The surface covered by the antibody Fv in this study lay on a DUF4242 domain-containing protein from unclassified Actinomycetota, and comprised two helical stretches and the largely nonpolar loop following one of them. Nothing described here was measured, as all structures and binding outcomes came from computation.

The target sequence, possibly one domain of the protein, was: MPYFIDTHDQARGTYPTGIDVPGLAAFLPGFLEACAAEGVAVQTGYVNLEAGKITCITTGPDAEAVRRAHLAVGYVPDPEITQVSTISPADLFFPTPSA

The starting Fv was: VH: DVQLQESGPSLVKPSQTLSLTCSVTGDSIDYQIWSWIRKFPGNRLEYMGYVYDPDTTNYNPSLKSRISITRDTSKNQYYLDLNSVTTEDTATYYCANNQLEYWGQGTLVTVSA VL: DIVLTQSPATLSVTPGNSVSLSCRASQSVHKELHWYQQKSHESPRLLIKFASMLESGIPSRFSGSGSGTDFTLSINSVETEDFGMYFCQQYKRNGLTFGGGTKLEIK

Folding the sequences together gives this model.
Amino acid sequence: MPYFIDTHDQARGTYPTGIDVPGLAAFLPGFLEACAAEGVAVQTGYVNLEAGKITCITTGPDAEAVRRAHLAVGYVPDPEITQVSTISPADLFFPTPSA
Amino acid sequence: DVQLQESGPSLVKPSQTLSLTCSVTGDSIDYQIWSWIRKFPGNRLEYMGYVYDPDTTNYNPSLKSRISITRDTSKNQYYLDLNSVTTEDTATYYCANNQLEYWGQGTLVTVSA
Amino acid sequence: DIVLTQSPATLSVTPGNSVSLSCRASQSVHKELHWYQQKSHESPRLLIKFASMLESGIPSRFSGSGSGTDFTLSINSVETEDFGMYFCQQYKRNGLTFGGGTKLEIK
């Protein structure tokens, strides 16, 4: 299943205004439901609430599924949802035989 | 701060197309969701739909055959077209941002022969 | 579509008294239920988002509660400036709907 990265930024208007930790907790159940309906699973999120930035790592069938999950809950999607892979230093120097 | 202002005709005849403009100042309309809402004389609010980018719109199913919401980023404006209006389309029309946090002042459109 | 049913349709109150306005959803919206105020000749104004989060600049006499299908907007010690229409709103699966409204008027 492909991995995607998307970023929500208050300065660009893609971050919900006035959201703090309680607000994210109130938002999340509906968003996870919308994700599941699109075959999308949230893997992790990185937040800097002081800077108004949230970066999400998801899996799903394609970037359009991730975009639709955001729109389904009225959340402005990142205009450039990027398919990514994870790479660690260990993977580069000591590649495993299994794919 | 973001400001929205509706403009367009206040009177439209039945069967014509109602066309409204929302002018947005204080931010770019690009990469954001922009909505139209209307309020009928009986104080009922109806969400009409939104535009996000040229390929992404969402319309109220009750209006889907008659409505078009478009935008022009060079003018920082977005538009409502409602075809084949009847007197039941008489309402105050509002433009608003994605979380309905910022609203225009509203414009009354009367559909009358 | 999710139907939001507001009650009562009209609520008459003497300033200084407290009131509660009800909004019921036809299916669960979790906490994604928002409240708006609209006074005569004004645009709607967001009061509360996500059932209970007070919007910046809104007086603390306003509060919200509820989850799932049953939601309440409370106004503690109503002031004369509070009279007008109150609407609940939800946005789920690209289906944004409003309740029918409650008119708060002077008794």

Numbering runs sequentially along each chain; binder residues are marked VH or VL, and unmarked residues belong to the target. At the start, VL H30, VL F50 and VL M53 lay along the helix from G23 to E33, while VL CDR3 met L71 through G74. VH covered L71 and the loop residues V76, P77 and P79. A script chose the swaps, and each trial was built on and compared with the baseline, the best design up to that point.

In trial 1, VH Y31H + VL E32M came out ahead in the prediction and became the baseline. Either ring at VH 31, in CDR1, rested on P79. The glutamate in VL CDR1 had only grazed F27, G30, F31 and V73, whereas methionine packed against F27 and V73. A flexible, uncharged side chain plausibly suited this hydrophobic patch better than a carboxylate, although the two swaps were not separated.

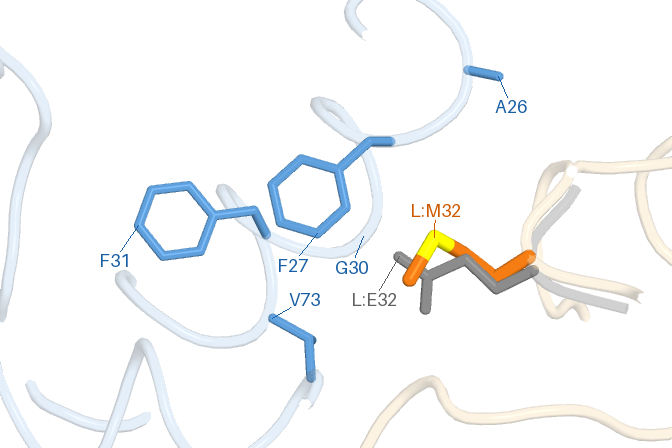
VL E32M near A26, F27, G30, F31 and V73, with the old side chain gray, the new one orange and target residues blue. Only one of the repeated predictions is pictured each time, with dashes for its possible hydrogen bonds; only those that persist from model to model count as bonds in the text.

Trial 2, VH Q99N + VL M32K, was predicted to impair binding severely. No reliable complex emerged, so only the former contacts were known: VH Q99, in CDR3, against P16, and VL M32 against F27 and V73. Lysine would have returned a charge to that nonpolar patch, a likely but unisolated cause.

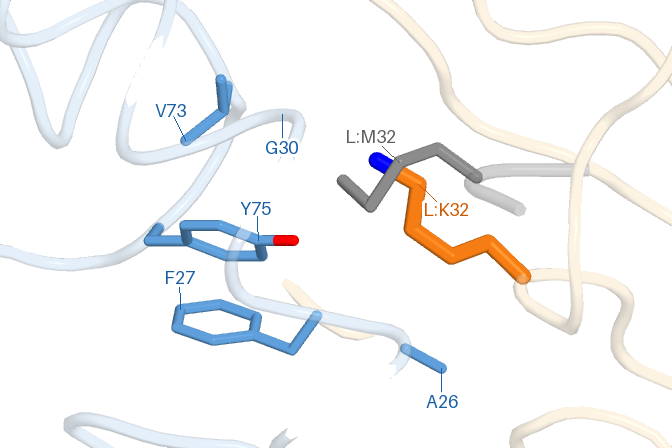
VL M32K with target residues A26, F27, G30, V73 and Y75.

With VH I33S + VL Y91V in trial 3, the design fell far behind in the prediction and could not be placed with confidence. VH I33 had covered L71, G74 and V76, while VL Y91 had lain against V73 and G74 and hydrogen-bonded to the L71 backbone. Both replacements were smaller, and probably left the middle of the site underfilled.

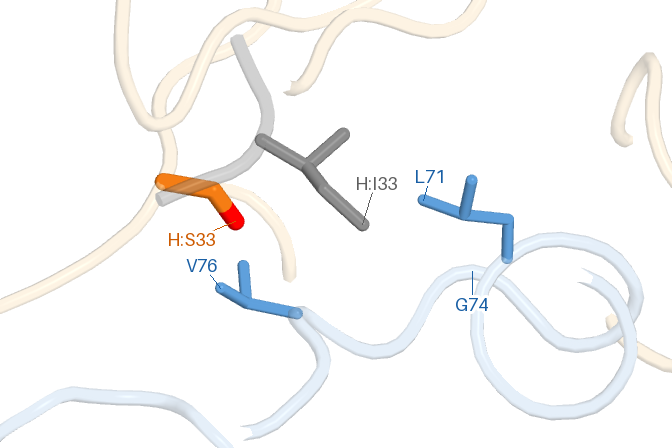
VH I33S with target residues L71, G74 and V76.

Trial 4 combined VH H31Y + VH Q32G + VH N58Y + VL M32T and was predicted to be strongly deleterious. The binding mode became uncertain. VH 31 was merely regaining its original tyrosine, VH Q32 had only brushed R12 and V76, and VH N58 had lacked a steady partner. Threonine may have been too short to replace VL M32 on F27 and V73, though glycine could also have loosened VH CDR1.

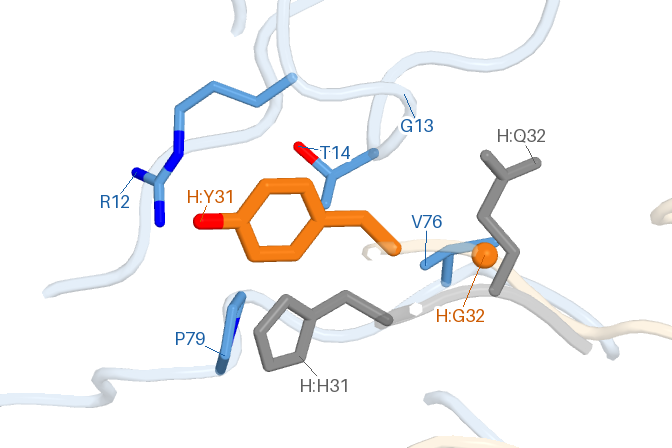
VH H31Y and VH Q32G with target residues R12, G13, T14, V76 and P79.

In trial 5, VH Y50V + VH Y52M, the modelled interface deteriorated. In CDR2, valine lost the marginal contact of VH Y50 with L71, and methionine only skimmed R67 and P77 where VH Y52 had packed on L71 and P77. Contacts with P79, G74 and P16 also disappeared, although VH E101 gained a hydrogen bond to T17. The broad rings seemed better suited to supporting this side of the interface.

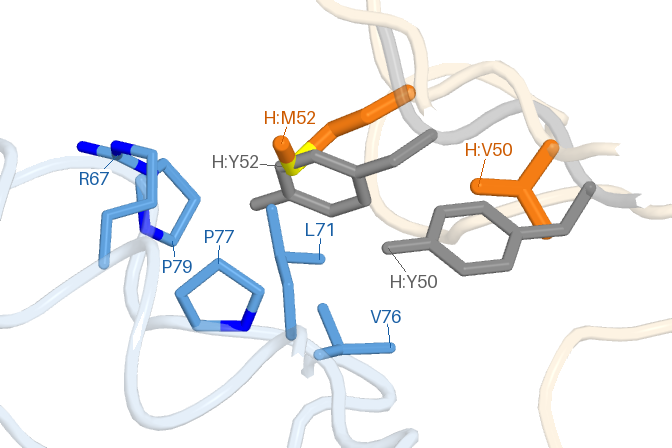
VH Y52M and VH Y50V with target residues R67, L71, V76, P77 and P79.

The pair in trial 6, VH D53P + VL N94K, was predicted to be roughly neutral, and the baseline was kept. VH 53 exchanged a salt bridge with R67 for proline packing on V76, and VL 94 lost its packing and backbone hydrogen bond with A72. Because the Fv also bound in a different pose, the tie said little about either original contact.

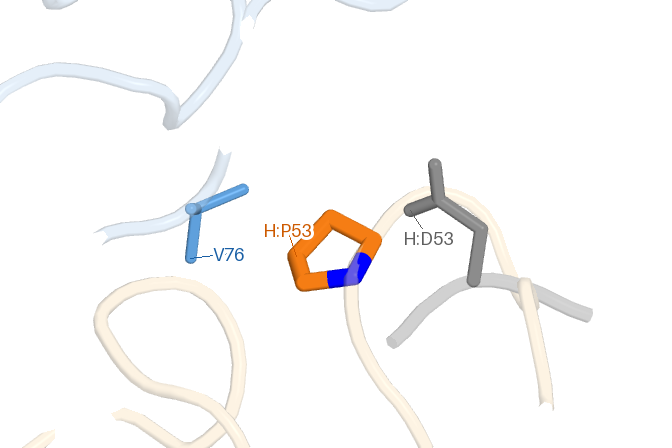
VH D53P near V76, with the old binder laid onto the new pose.

Trial 7 introduced VH Y52W + VL F50V, which came out far behind in the prediction. No dependable pose was found. Tryptophan may have been too bulky for the place of VH Y52 on L71 and P77, while valine removed the VL CDR2 ring that had covered A26 and F27. Either change could have been responsible.

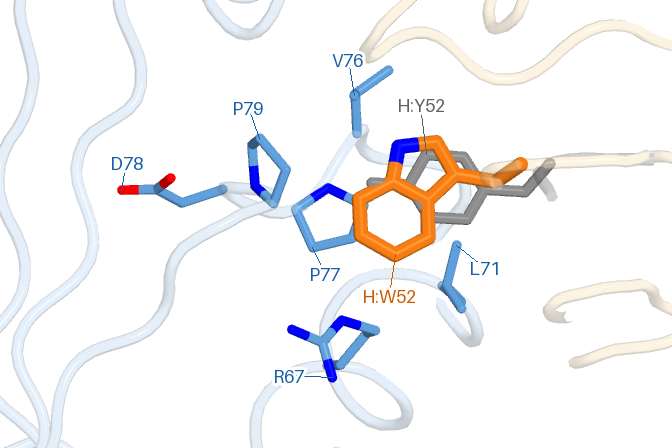
VH Y52W with target residues R67, L71, V76, P77, D78 and P79.

For trial 8, VH H31Y + VH N98V was predicted to improve binding, and both swaps were carried forward. The restored tyrosine sat on P79, as histidine had. In CDR3, valine packed on G74, where asparagine had only approached G74 and V76; meanwhile VH I33 lost G74 and VH Q99 lost P16. Glycine leaves the target backbone exposed, and a compact nonpolar group may have covered it better than an amide.

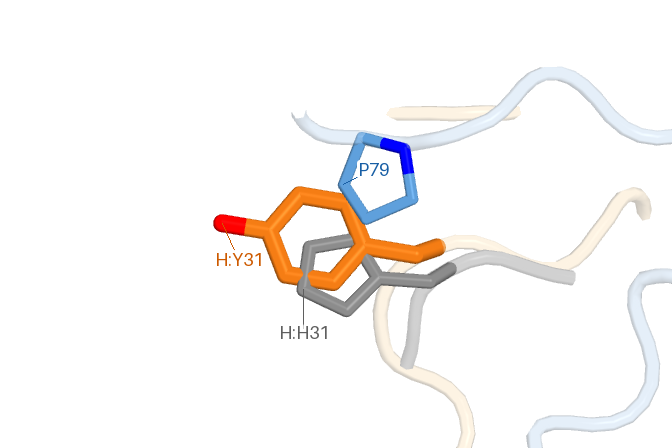
VH H31Y with target residue P79.

Trial 9 made the swaps VH Q99N + VL M53L + VL Y91F + VL K92S, and the modelled interface improved, giving a new baseline. VL F91 kept the ring's packing on A72, V73 and G74 without the hydrogen bond to L71, and VL 53 shifted from G23 to P22. VL S92 gave up the salt bridge to E33, which VL R93 took over. The shorter VH N99 lost a hydrogen bond to the G74 backbone. No single swap could be credited, but those hydrogen bonds appeared dispensable, and the tolerance of VH Q99N here pointed toward VL M32K as the problem in trial 2.

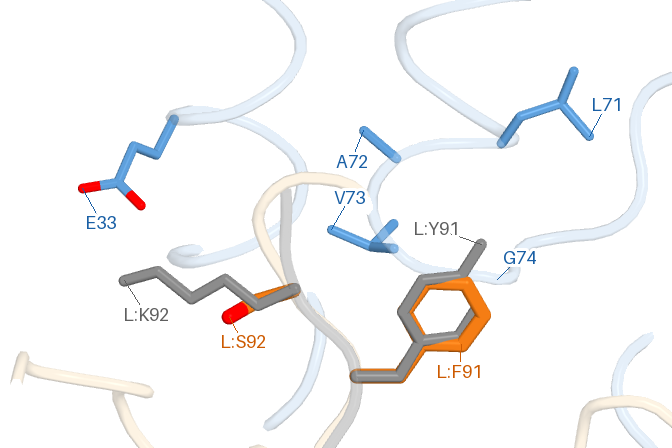
VL Y91F and VL K92S with target residues E33, L71, A72, V73 and G74.

In trial 10, VH Y31N + VH Y52M + VH E101D + VL R93P was predicted to be highly deleterious. The Fv had no convincing placement. The swaps removed the rings on P79 and on L71 and P77, and shortened an acid that had scarcely reached T17. Proline at VL 93 also removed the charge paired with E33 and could have distorted the backbone bonded to A72.

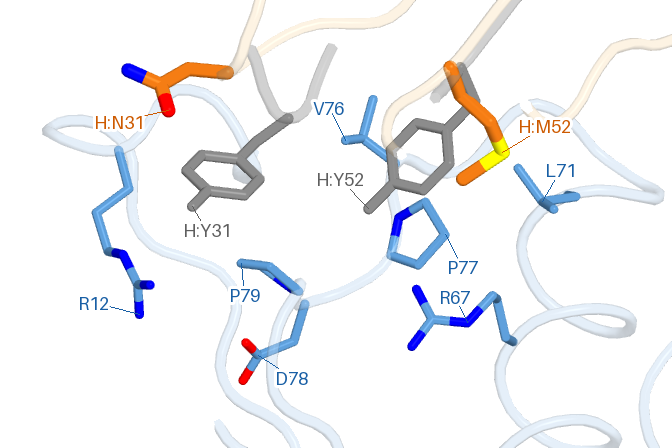
VH Y52M and VH Y31N with R12, R67, L71, V76, P77, D78 and P79, the variant being laid onto the earlier design's pose.

Trial 11, VH L100F + VH E101D, came out behind in the prediction. Neither residue at VH 100 engaged the target steadily, and aspartate lost the faint contact with T17. Elsewhere, VL R93 and VL N94 both lost their backbone hydrogen bonds to A72, despite new contacts from VH I33 to G74 and VH Y50 to L71. The effect was probably indirect, perhaps through the way VH CDR3 seated against VL.

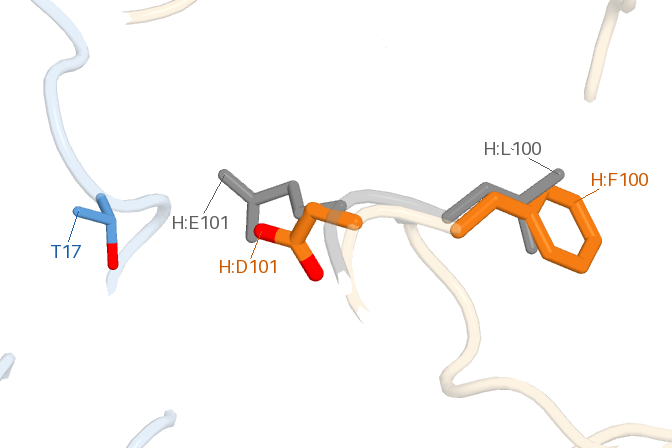
VH E101D and VH L100F with target residue T17.

The swaps of trial 12, VH Y31G + VL F50R + VL S92D + VL G95R, were predicted to impair binding greatly. No trustworthy complex remained to inspect. The rings on P79 and on A26 and F27 were gone, and charges now occupied three positions near nonpolar surface. Aspartate at VL 92, where lysine had once paired with E33, may also have been repelled by that acid.

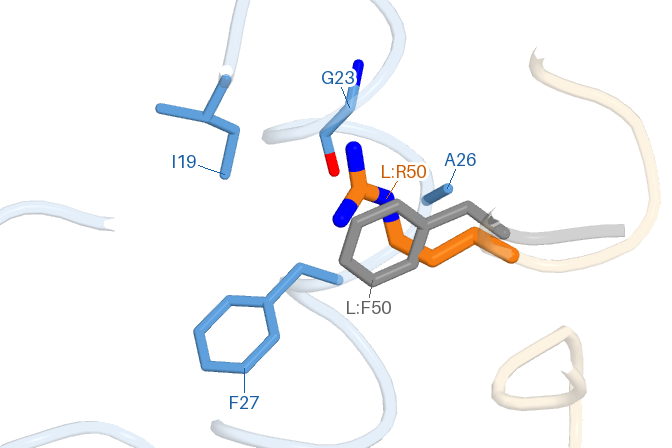
VL F50R with I19, G23, A26 and F27, the variant being laid onto the earlier design's pose.

Under VH Y50W + VH T56S + VL L53T + VL F91I in trial 13, the modelled interface deteriorated sharply. Tryptophan did pack on L71, and VH 56 remained marginal. However, VL T53 lost P22, and VL I91 retained only V73 of the ring's partners. The E33 salt bridge and the contacts of VL H30 and VL M32 with G30 also vanished. Together with trial 3, this suggested that a branched aliphatic residue could not replace the flat ring at VL 91.

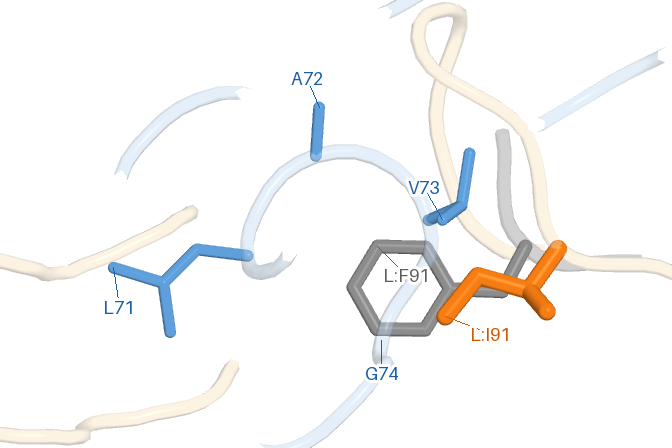
VL F91I with target residues L71, A72, V73 and G74.

Trial 14 tested VH Q32G + VH N58H, a pair predicted to be deleterious. In this baseline, VH Q32 packed on G13 and hydrogen-bonded to its backbone, whereas glycine merely brushed V76. VH 58 had no steady contact before or after, making the lost glutamine the likelier cause. New packing of VH Y31 on R12 and VH Y50 on L71 did not compensate.

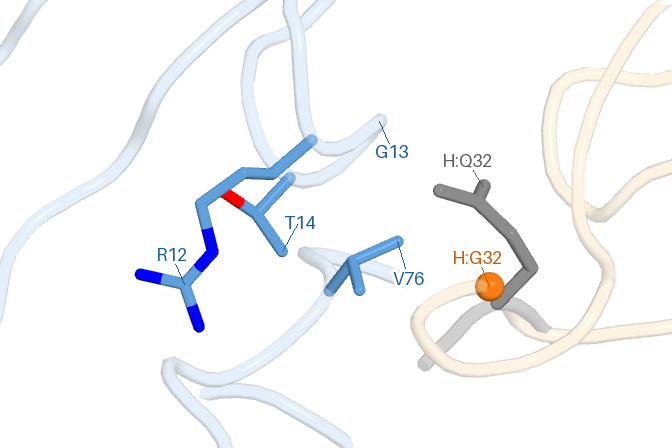
VH Q32G with target residues R12, G13, T14 and V76.

In trial 15, VH Y31S + VH N99Q + VL F50Y + VL S92Y came out far behind in the prediction. Serine lost P79, and VL Y50 kept F27 but not A26. The VH Q32 contacts with G13 and the VL N94 bond to A72 also went. Much was gained: VH Q99 bonded to the G74 backbone, VL Y92 packed on G30 and V73 and bonded to E33, and VH CDR2 engaged R67. The contacts did not fully explain so large a drop, but added ones evidently could not offset the changes.

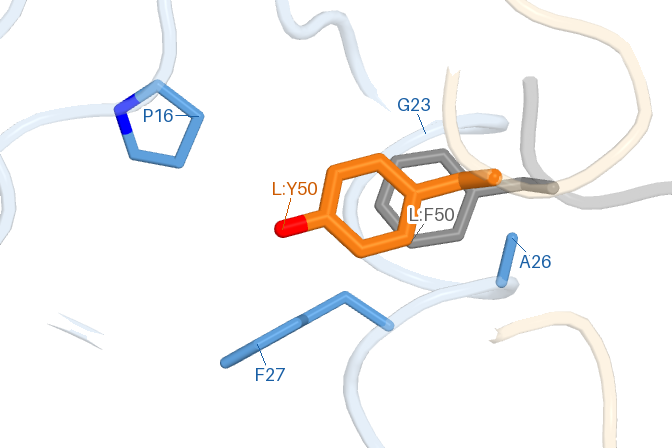
VL F50Y with target residues P16, G23, A26 and F27.

Trial 16, VH Y50N + VL N94S, was predicted to impair binding drastically. The pose could not be established. VH Y50 had hardly reached L71, and the hydrogen bond from VL N94 to A72 used backbone atoms that serine shares. Apart from the asparagine's packing on A72, direct contacts offered little explanation; either side chain may have supported the surrounding loops.

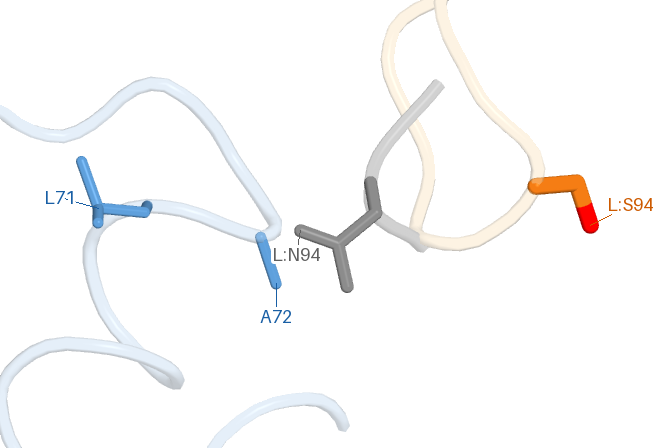
VL N94S with L71 and A72, the variant being laid onto the earlier design's pose.

The best design overall was that of trial 9, which had a confidently modelled interface and came out far ahead of the start in the prediction. It carried VH N98V + VH Q99N + VL E32M + VL M53L + VL Y91F + VL K92S, with the sequence: VH: DVQLQESGPSLVKPSQTLSLTCSVTGDSIDYQIWSWIRKFPGNRLEYMGYVYDPDTTNYNPSLKSRISITRDTSKNQYYLDLNSVTTEDTATYYCANVNLEYWGQGTLVTVSA VL: DIVLTQSPATLSVTPGNSVSLSCRASQSVHKMLHWYQQKSHESPRLLIKFASLLESGIPSRFSGSGSGTDFTLSINSVETEDFGMYFCQQFSRNGLTFGGGTKLEIK

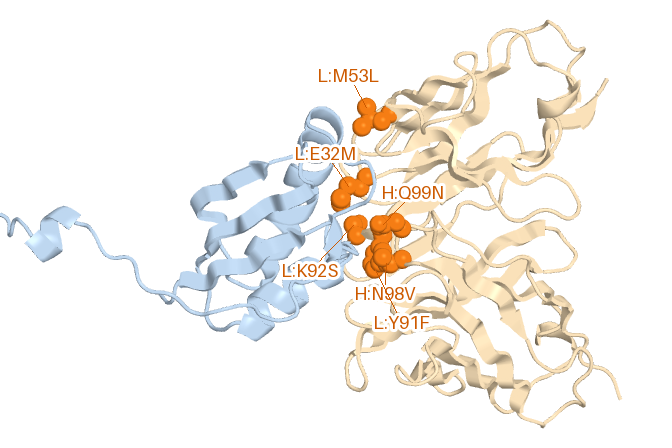
The whole final complex, with the target pale blue, the binder pale orange and side chains differing from the start shown as orange spheres.

Although no swap was tested alone, the predictions favored close nonpolar coverage of this target. Its helical face was best served by methionine at VL 32 between F27 and V73, phenylalanine at VL 50 over A26 and F27, and leucine at VL 53 on P22. Around L71 and the following loop, they favored an aromatic ring at VL 91, aliphatic residues at VH 33 and VH 98, tyrosine at VH 52 against P77, and a ring at VH 31 on P79. The polar anchors retained were VH Q32 on the G13 backbone, a basic VL CDR3 residue for E33, and the backbones of VL 93 and VL 94 on A72. The predictions disfavored charges on the hydrophobic patches, smaller replacements for the contacting rings, and changes at VH 50 or the VH 100 and VH 101 pair, despite their sparse direct contact with the target.